# Reshaping a minibinder for NADH-dependent flavin reductase

The target, NADH-dependent flavin reductase: MPGVLQQTKTPAPRPRPIPHAEGVSNDEFRGALARLAAGVVLITAQEPPLDENGRGEDVGMTATAFMSVSLDPPLVMVSLRNDSRMDDLLSEQPLWAVSVLAESQRHVAGRFAMKGRISDRLLFEDIPYTRGEVTAAPLIGGALATLECRTEQRVVAGDHTLVIGRVLSAALPSGDGSPLTYFRGRYRQLG

The starting 65-residue minibinder: MELDENLTYSEIYNKFLDFVFDEKTEEQYELAKYYKDRKDEKTSELMKVIYDYLEENGTKEMLDI

The predicted pose of the binder on its target:
Amino acid sequence: MPGVLQQTKTPAPRPRPIPHAEGVSNDEFRGALARLAAGVVLITAQEPPLDENGRGEDVGMTATAFMSVSLDPPLVMVSLRNDSRMDDLLSEQPLWAVSVLAESQRHVAGRFAMKGRISDRLLFEDIPYTRGEVTAAPLIGGALATLECRTEQRVVAGDHTLVIGRVLSAALPSGDGSPLTYFRGRYRQLG
Amino acid sequence: MELDENLTYSEIYNKFLDFVFDEKTEEQYELAKYYKDRKDEKTSELMKVIYDYLEENGTKEMLDI
């Protein structure tokens, strides 16, 4: 067996102190990031069924912390709070979908953004959707685009988890519409 | 304000959301007060969500009317 060359390492110089090492305040952070206009998506998934004859419940969540990550392989990501029902669900099963919301869909965005105790059954009531063939997740009718994803990696980052998904299916149900945007704390029309 | 005893829970929900989006705080509370005693299951459940939202984002004194 070849011998192992051993070197003693010279200690690295101490780095200079970084001003504001803990980071900015919540207000400073929110203020700056509110100036970054964002599209609005609905993240959907189906819980595993409770019995063999049933279908699991549908879960939905409005998000603006969504982005493309890679073209090859085709990856996207969403940032989810660690205490969210969606993060819990996606920690147990990897299939989820994304609906890119149109400007006319702010009520959909609002329903799934409000915190509360309303059942997910009532959240989906009167909202048109189809069933994703790959994921079994709801795909919102009238969305500008839909993606069906399988989780590739999860990364815990502070009080959130980044869920990186491989895009298995993509469609443009209403591809020519205008997007719903989120800017300075308000849902807005682009233009 | 166009509150109507005949609105469905979905119409009530959308109207409340419009008041939230447009930052019409008094109208939010007026809506909650108008529908608080609805007995149908869907609206009753919605009112729990609305009152929880207003408690978190407003004062409890406005909810105790």
């Amino acid at each position: 067996m070849p011998g192992v060359l051993q070197q003693t390492k010279t200690p690295a110089p101490r780095p200079r102190p970084i001003p504001h090492a803990e980071g900015v305040s919540n207000d400073e952070f929110r203020g700056a990031l509110a100036r970054l206009a964002a599209g609005v998506v609905l993240i959907t998934a189906q819980e595993p069924p409770l019995d063999e004859n049933g279908r699991g419940e549908d879960v939905g969540m409005t998000a603006t912390a969504f982005m493309s990550v890679s073209l090859d392989p085709p990856l996207v990501m969403v940032s989810l709070r660690n205490d969210s029902r969606m993060d819990d669900l996606l920690s147990e099963q990897p299939l989820w979908a994304v609906s890119v919301l149109a400007e006319s869909q702010r009520h959909v965005a609002g329903r799934f953004a409000m915190k509360g105790r309303i059942s997910d059954r009532l959240l989906f009531e009167d909202i048109p959707y189809t069933r994703g063939e790959v994921t079994a997740a709801p795909l919102i009718g009238g969305a500008l685009a839909t993606l069906e994803c399988r989780t590739e990696q999860r990364v815990v980052a502070g009080d959130h988890t980044l869920v990186i998904g491989r895009v298995l299916s993509a469609a443009l149900p209403s591809g020519d519409g205008s997007p719903l945007t989120y800017f300075r704390g308000r849902y807005r029309q682009l233009g | 304000m166009e509150l109507d005893e005949n609105l469905t829970y979905s119409e009530i929900y959308n109207k409340f959301l419009d008041f939230v989006f447009d930052e019409k705080t008094e109208e939010q509370y007026e809506l909650a007060k108008y529908y608080k005693d609805r007995k149908d299951e869907k609206t009753s459940e919605l009112m729990k969500v609305i009152y929880d939202y207003l408690e978190e984002n407003g004062t409890k004194e406005m909810l105790d009317i």

The site combined charged residues with exposed nonpolar surface. The binder's first helix lay against a target helix bearing Arg106, His107, Gly110 and Arg111, and reached the neighboring Met114 and Tyr187. Its third helix met the target's Met114, Ile118, Leu122 and Glu125.

All structures and binding outcomes here were computed, with no measurements behind them. Each mutant was made from the best design so far, the working design, and compared with it.

## 1. Asn14Leu and Leu17Phe

As a result of Asn14Leu and Leu17Phe, much predicted affinity was lost. In the binder's first helix, Asn14 had rested against target His107, and Leu17 against His107, Gly110, Arg111 and Met114. The mutant could not be placed reliably. A phenyl ring may have been too bulky beside Gly110, though either mutation could have been responsible.

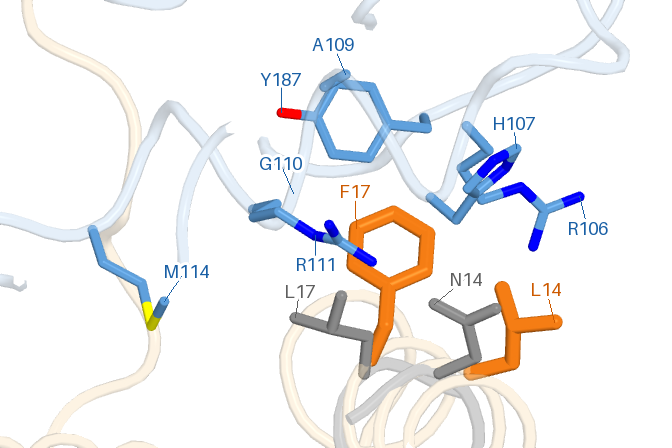
Leu17Phe and Asn14Leu, with old side chains in gray, new ones in orange, and target residues including His107, Gly110 and Met114 in blue. Dashes in these pictures mark polar contacts in a single prediction; the discussion ignores those that don't recur across predictions.

## 2. Phe21Leu

Introducing Phe21Leu lowered predicted binding. Further along the first helix, Phe21 had touched target Arg106, Gly110 and Tyr187, and leucine no longer reached Gly110. Glycine leaves the backbone exposed, and a broad ring probably covered it better. Binder Ser10 also lost its hydrogen bond to target Arg111, and new contacts elsewhere did not compensate.

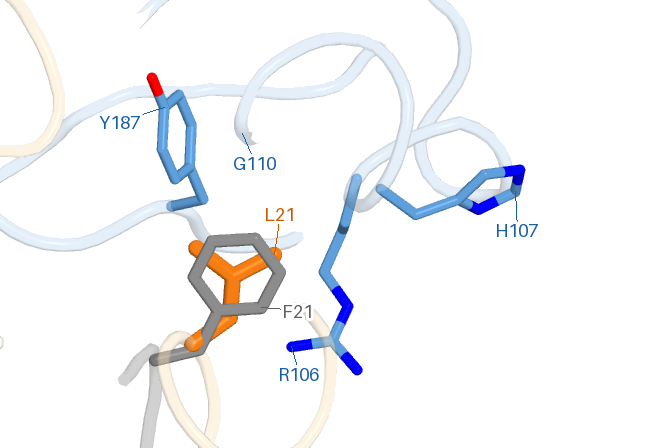
Phe21Leu beside target Arg106, Gly110 and Tyr187.

## 3. Tyr13Phe

When it came to Tyr13Phe, modelled binding got better. This first-helix tyrosine had leaned only on target Arg111, whereas phenylalanine also reached Met114, Ile118 and Leu123. Removing the hydroxyl, which is costly to bury without a partner, likely let the ring settle among these nonpolar side chains. The mutant became the working design.

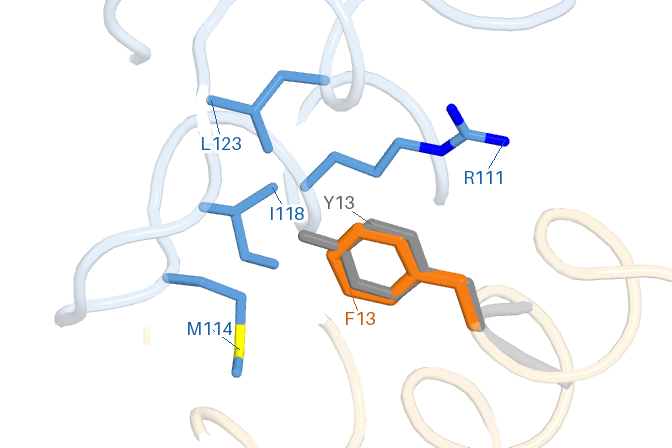
Tyr13Phe among target Arg111, Met114, Ile118 and Leu123.

## 4. Ile65Asn

With Ile65Asn, predicted recognition continued essentially unaltered. The binder's last residue had hydrogen-bonded through its backbone to target His160, while asparagine only grazed Thr64, Ala65 and His160. That terminal bond apparently mattered little, and Ile65 stayed.

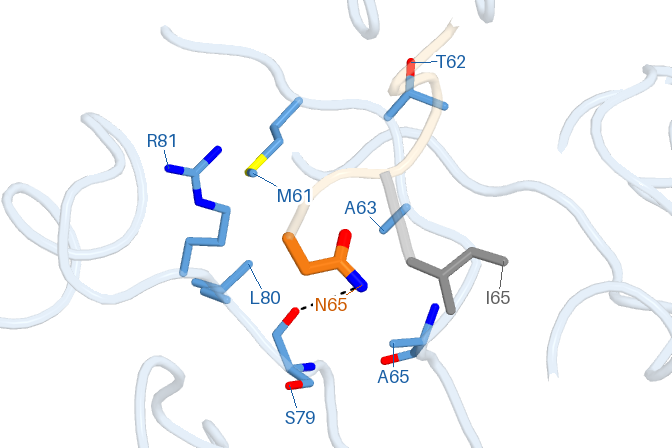
Ile65Asn near target Thr62, Ala65 and Arg81, with the old binder laid onto the new pose.

## 5. Leu63Glu

The Leu63Glu mutant showed better computed binding. In the binder's tail loop, leucine had lain against target Thr62, Ala113, Tyr182 and Tyr187. Glutamate merely brushed the last three, and binder Phe13 lost touch with target Ile118. These thinner contacts did not explain the gain, but Glu63 was carried forward.

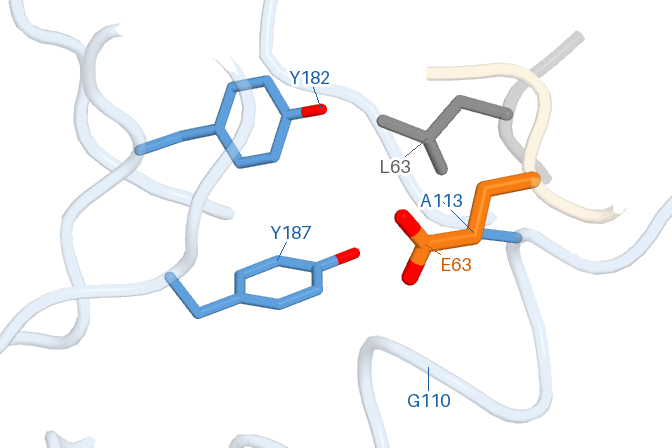
Leu63Glu near target Ala113, Tyr182 and Tyr187, with the old binder laid onto the new pose.

## 6. Leu17His

Introducing Leu17His into the binder sharply lowered its predicted affinity. Leucine had nestled among target His107, Gly110, Arg111 and Met114, and with histidine no dependable pose emerged. Both rings tried here came with the same collapse, suggesting a space shaped for an aliphatic side chain. Histidine's polarity may have added to the cost.

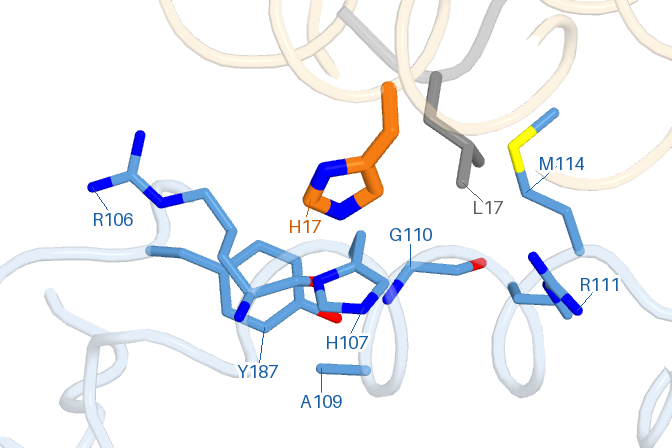
Leu17His facing target His107, Gly110, Arg111 and Met114.

## 7. Asp22Gly and Glu63Phe

As a result of Asp22Gly and Glu63Phe, computed affinity fell steeply. Both binder residues had made only glancing contacts, Asp22 with target Arg186 and Glu63 with Ala113, Tyr182 and Tyr187, yet the mutant's placement became uncertain. Glycine might have loosened the end of the first helix, or phenylalanine crowded the tail; neither was tested alone.

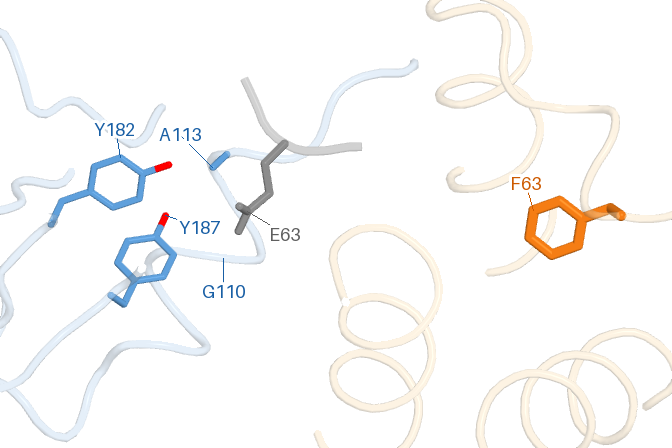
Glu63Phe near target Ala113, Tyr182 and Tyr187, with the mutant laid onto the earlier design's pose.

## 8. Phe13Leu

Introducing Phe13Leu was predicted to weaken binding greatly. Leucine kept the contact with target Arg111 but gave up Met114 and Leu123, and binder Ser10 lost its hydrogen bond to Arg111. Together with the tyrosine result, this suggested that position 13 needed both a ring's reach and a nonpolar tip.

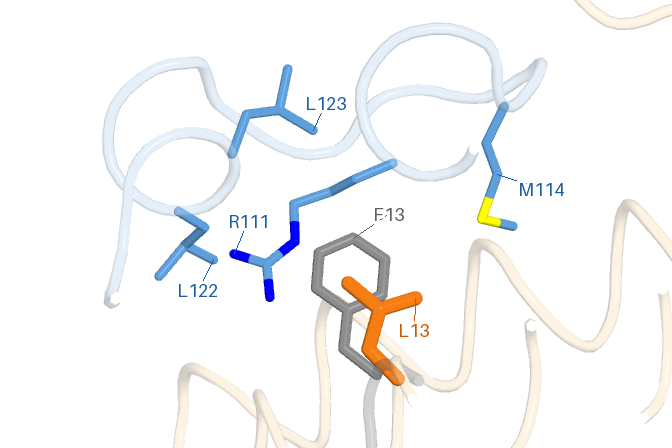
Phe13Leu beside target Arg111, Met114, Leu122 and Leu123.

## 9. Tyr53Phe

As for Tyr53Phe, modelled binding got worse. In the working design, this third-helix tyrosine lay against target Lys115 and Gly116, whereas phenylalanine met Met114 instead. The hydroxyl may have suited the loop's polar backbone, so the same swap that helped at position 13 hurt here.

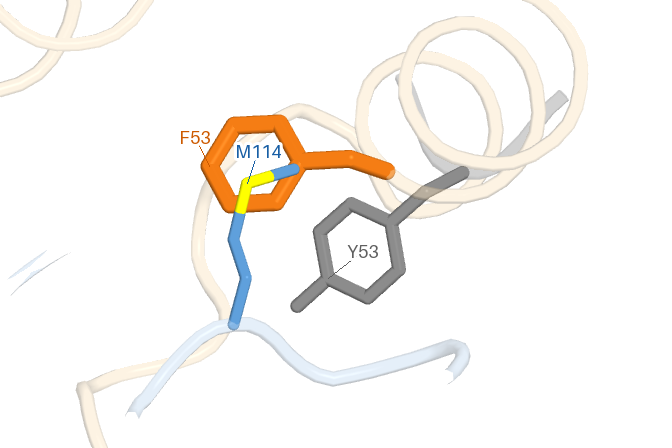
Tyr53Phe beside target Met114, with the old binder laid onto the new pose.

## 10. Leu46Tyr

Once Leu46Tyr was made, predicted recognition deteriorated badly. This third-helix position kept its contact with target Ile118, and tyrosine added packing against Leu122 and a hydrogen bond to its backbone. Binder Tyr9, however, stopped packing against Leu122. The larger side chain may have gained its contacts by disturbing an existing fit.

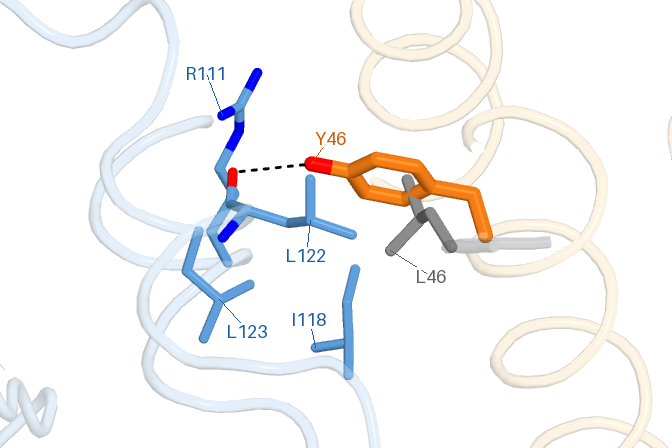
Leu46Tyr near target Ile118, Leu122 and Leu123.

## 11. Val49Ile and Glu63Leu

The mutant combining Val49Ile and Glu63Leu showed better predicted binding. In the third helix, Ile49 touched target Ile118 as valine had, while the restored Leu63 settled against Ala113 and Met114. Fuller nonpolar packing may have helped, but neither mutation could be credited alone, especially since glutamate had earlier beaten leucine at 63. Both entered the working design.

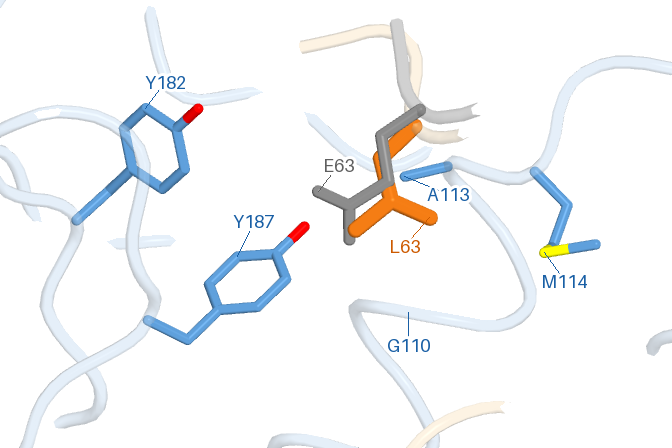
Glu63Leu near target Ala113, Met114, Tyr182 and Tyr187.

## 12. Glu26Asp and Asn57Tyr

Introducing Glu26Asp and Asn57Tyr into the binder kept its computed affinity about level. These positions, in the second and third helices respectively, made no lasting target contact before or after, which probably explained the tolerance. Neither mutation was kept.

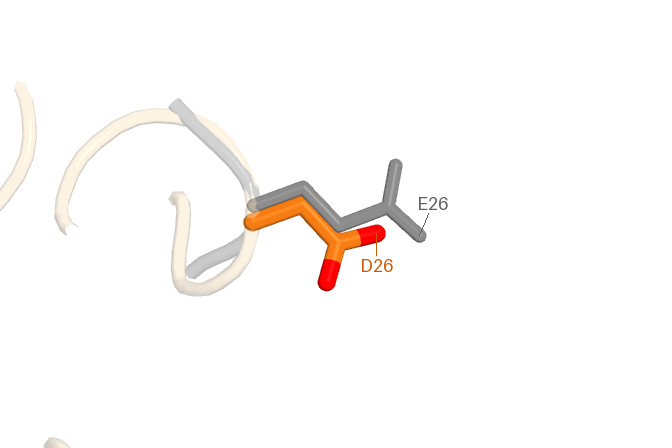
Glu26Asp, with no target residue close enough to be drawn.

## 13. Lys42Tyr

As a result of Lys42Tyr, a great deal of predicted affinity was lost. From the third helix, lysine had lain against target Leu122 and formed a salt bridge with Glu125. Uncharged tyrosine held neither. The pose shifted, and binder Tyr9, Leu17 and Asp18 each lost an interaction, suggesting that the lysine helped position the whole interface.

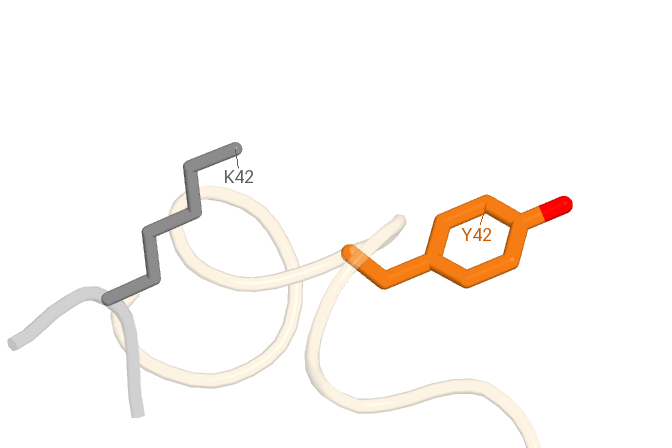
Lys42Tyr, with the old binder laid onto the new pose and no target residue close enough to be drawn.

## 14. Ile12Ala and Leu54Met

Introducing Ile12Ala and Leu54Met left modelled binding roughly intact. Neither position, in the first and third helices respectively, engaged the target consistently with either side chain. Binder Met62 lost its packing against target Met114 at no evident cost. The working design stood.

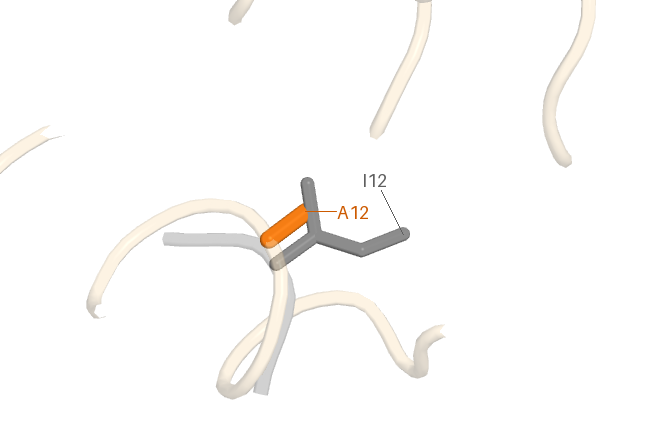
Ile12Ala, with no target residue near enough to be shown.

## 15. Thr25Gln

When it came to Thr25Gln, predicted binding stayed about where it was. Both side chains were polar, and neither held on to the target from this spot in the second helix. Thr25 was retained.

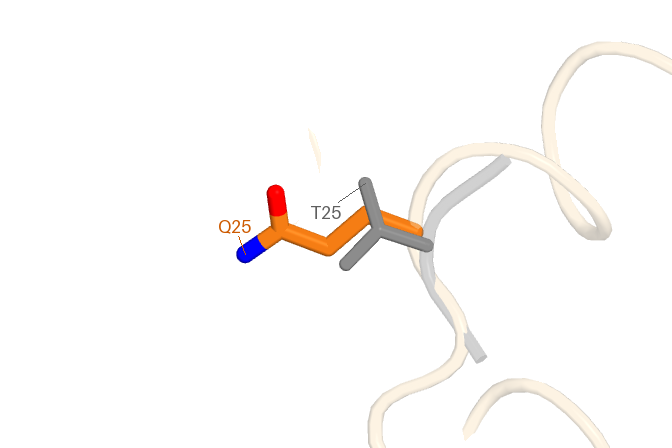
Thr25Gln, with no target residue close enough to appear.

## What the target wanted

The best design came from mutant 11. It differed from the start only by Tyr13Phe and Val49Ile, since position 63 had returned to leucine. It was predicted to bind far better than the starting binder, with a confidently modelled interface.

Its sequence: MELDENLTYSEIFNKFLDFVFDEKTEEQYELAKYYKDRKDEKTSELMKIIYDYLEENGTKEMLDI

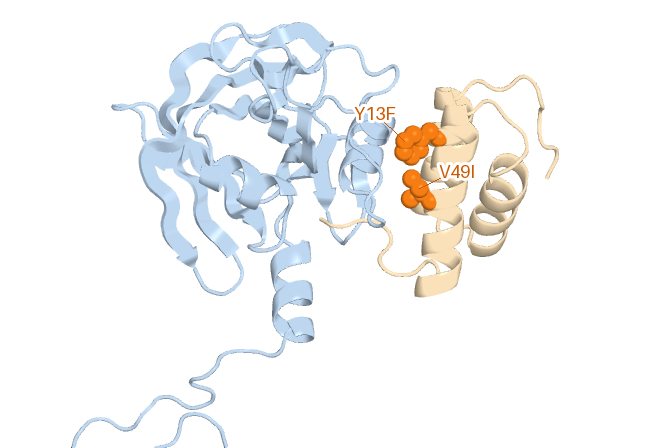
The final complex, with the target in pale blue, the binder in pale orange, and the Tyr13Phe and Val49Ile side chains as orange spheres.

The predictions favored a closely fitted nonpolar face on the binder's first helix: phenylalanine at 13 against target Arg111 and Leu123, leucine at 17 over Gly110 and Met114, and an aromatic ring at 21 reaching Gly110 and Tyr187. Polar links bordered that face, including binder Ser10 to target Arg111 and binder Asp18 to target Arg106.

On the third helix, they favored a positively charged lysine at 42 for target Glu125, aliphatic residues at 46 and 49 for Ile118, and tyrosine at 53 for Lys115 and Gly116. The tail's preferences were less clear, and the mutations away from the interface changed little. The changes they disfavored were rings at 17, leucine at 13 or 21, a bulky tyrosine at 42 or 46, and loss of the hydroxyl at 53.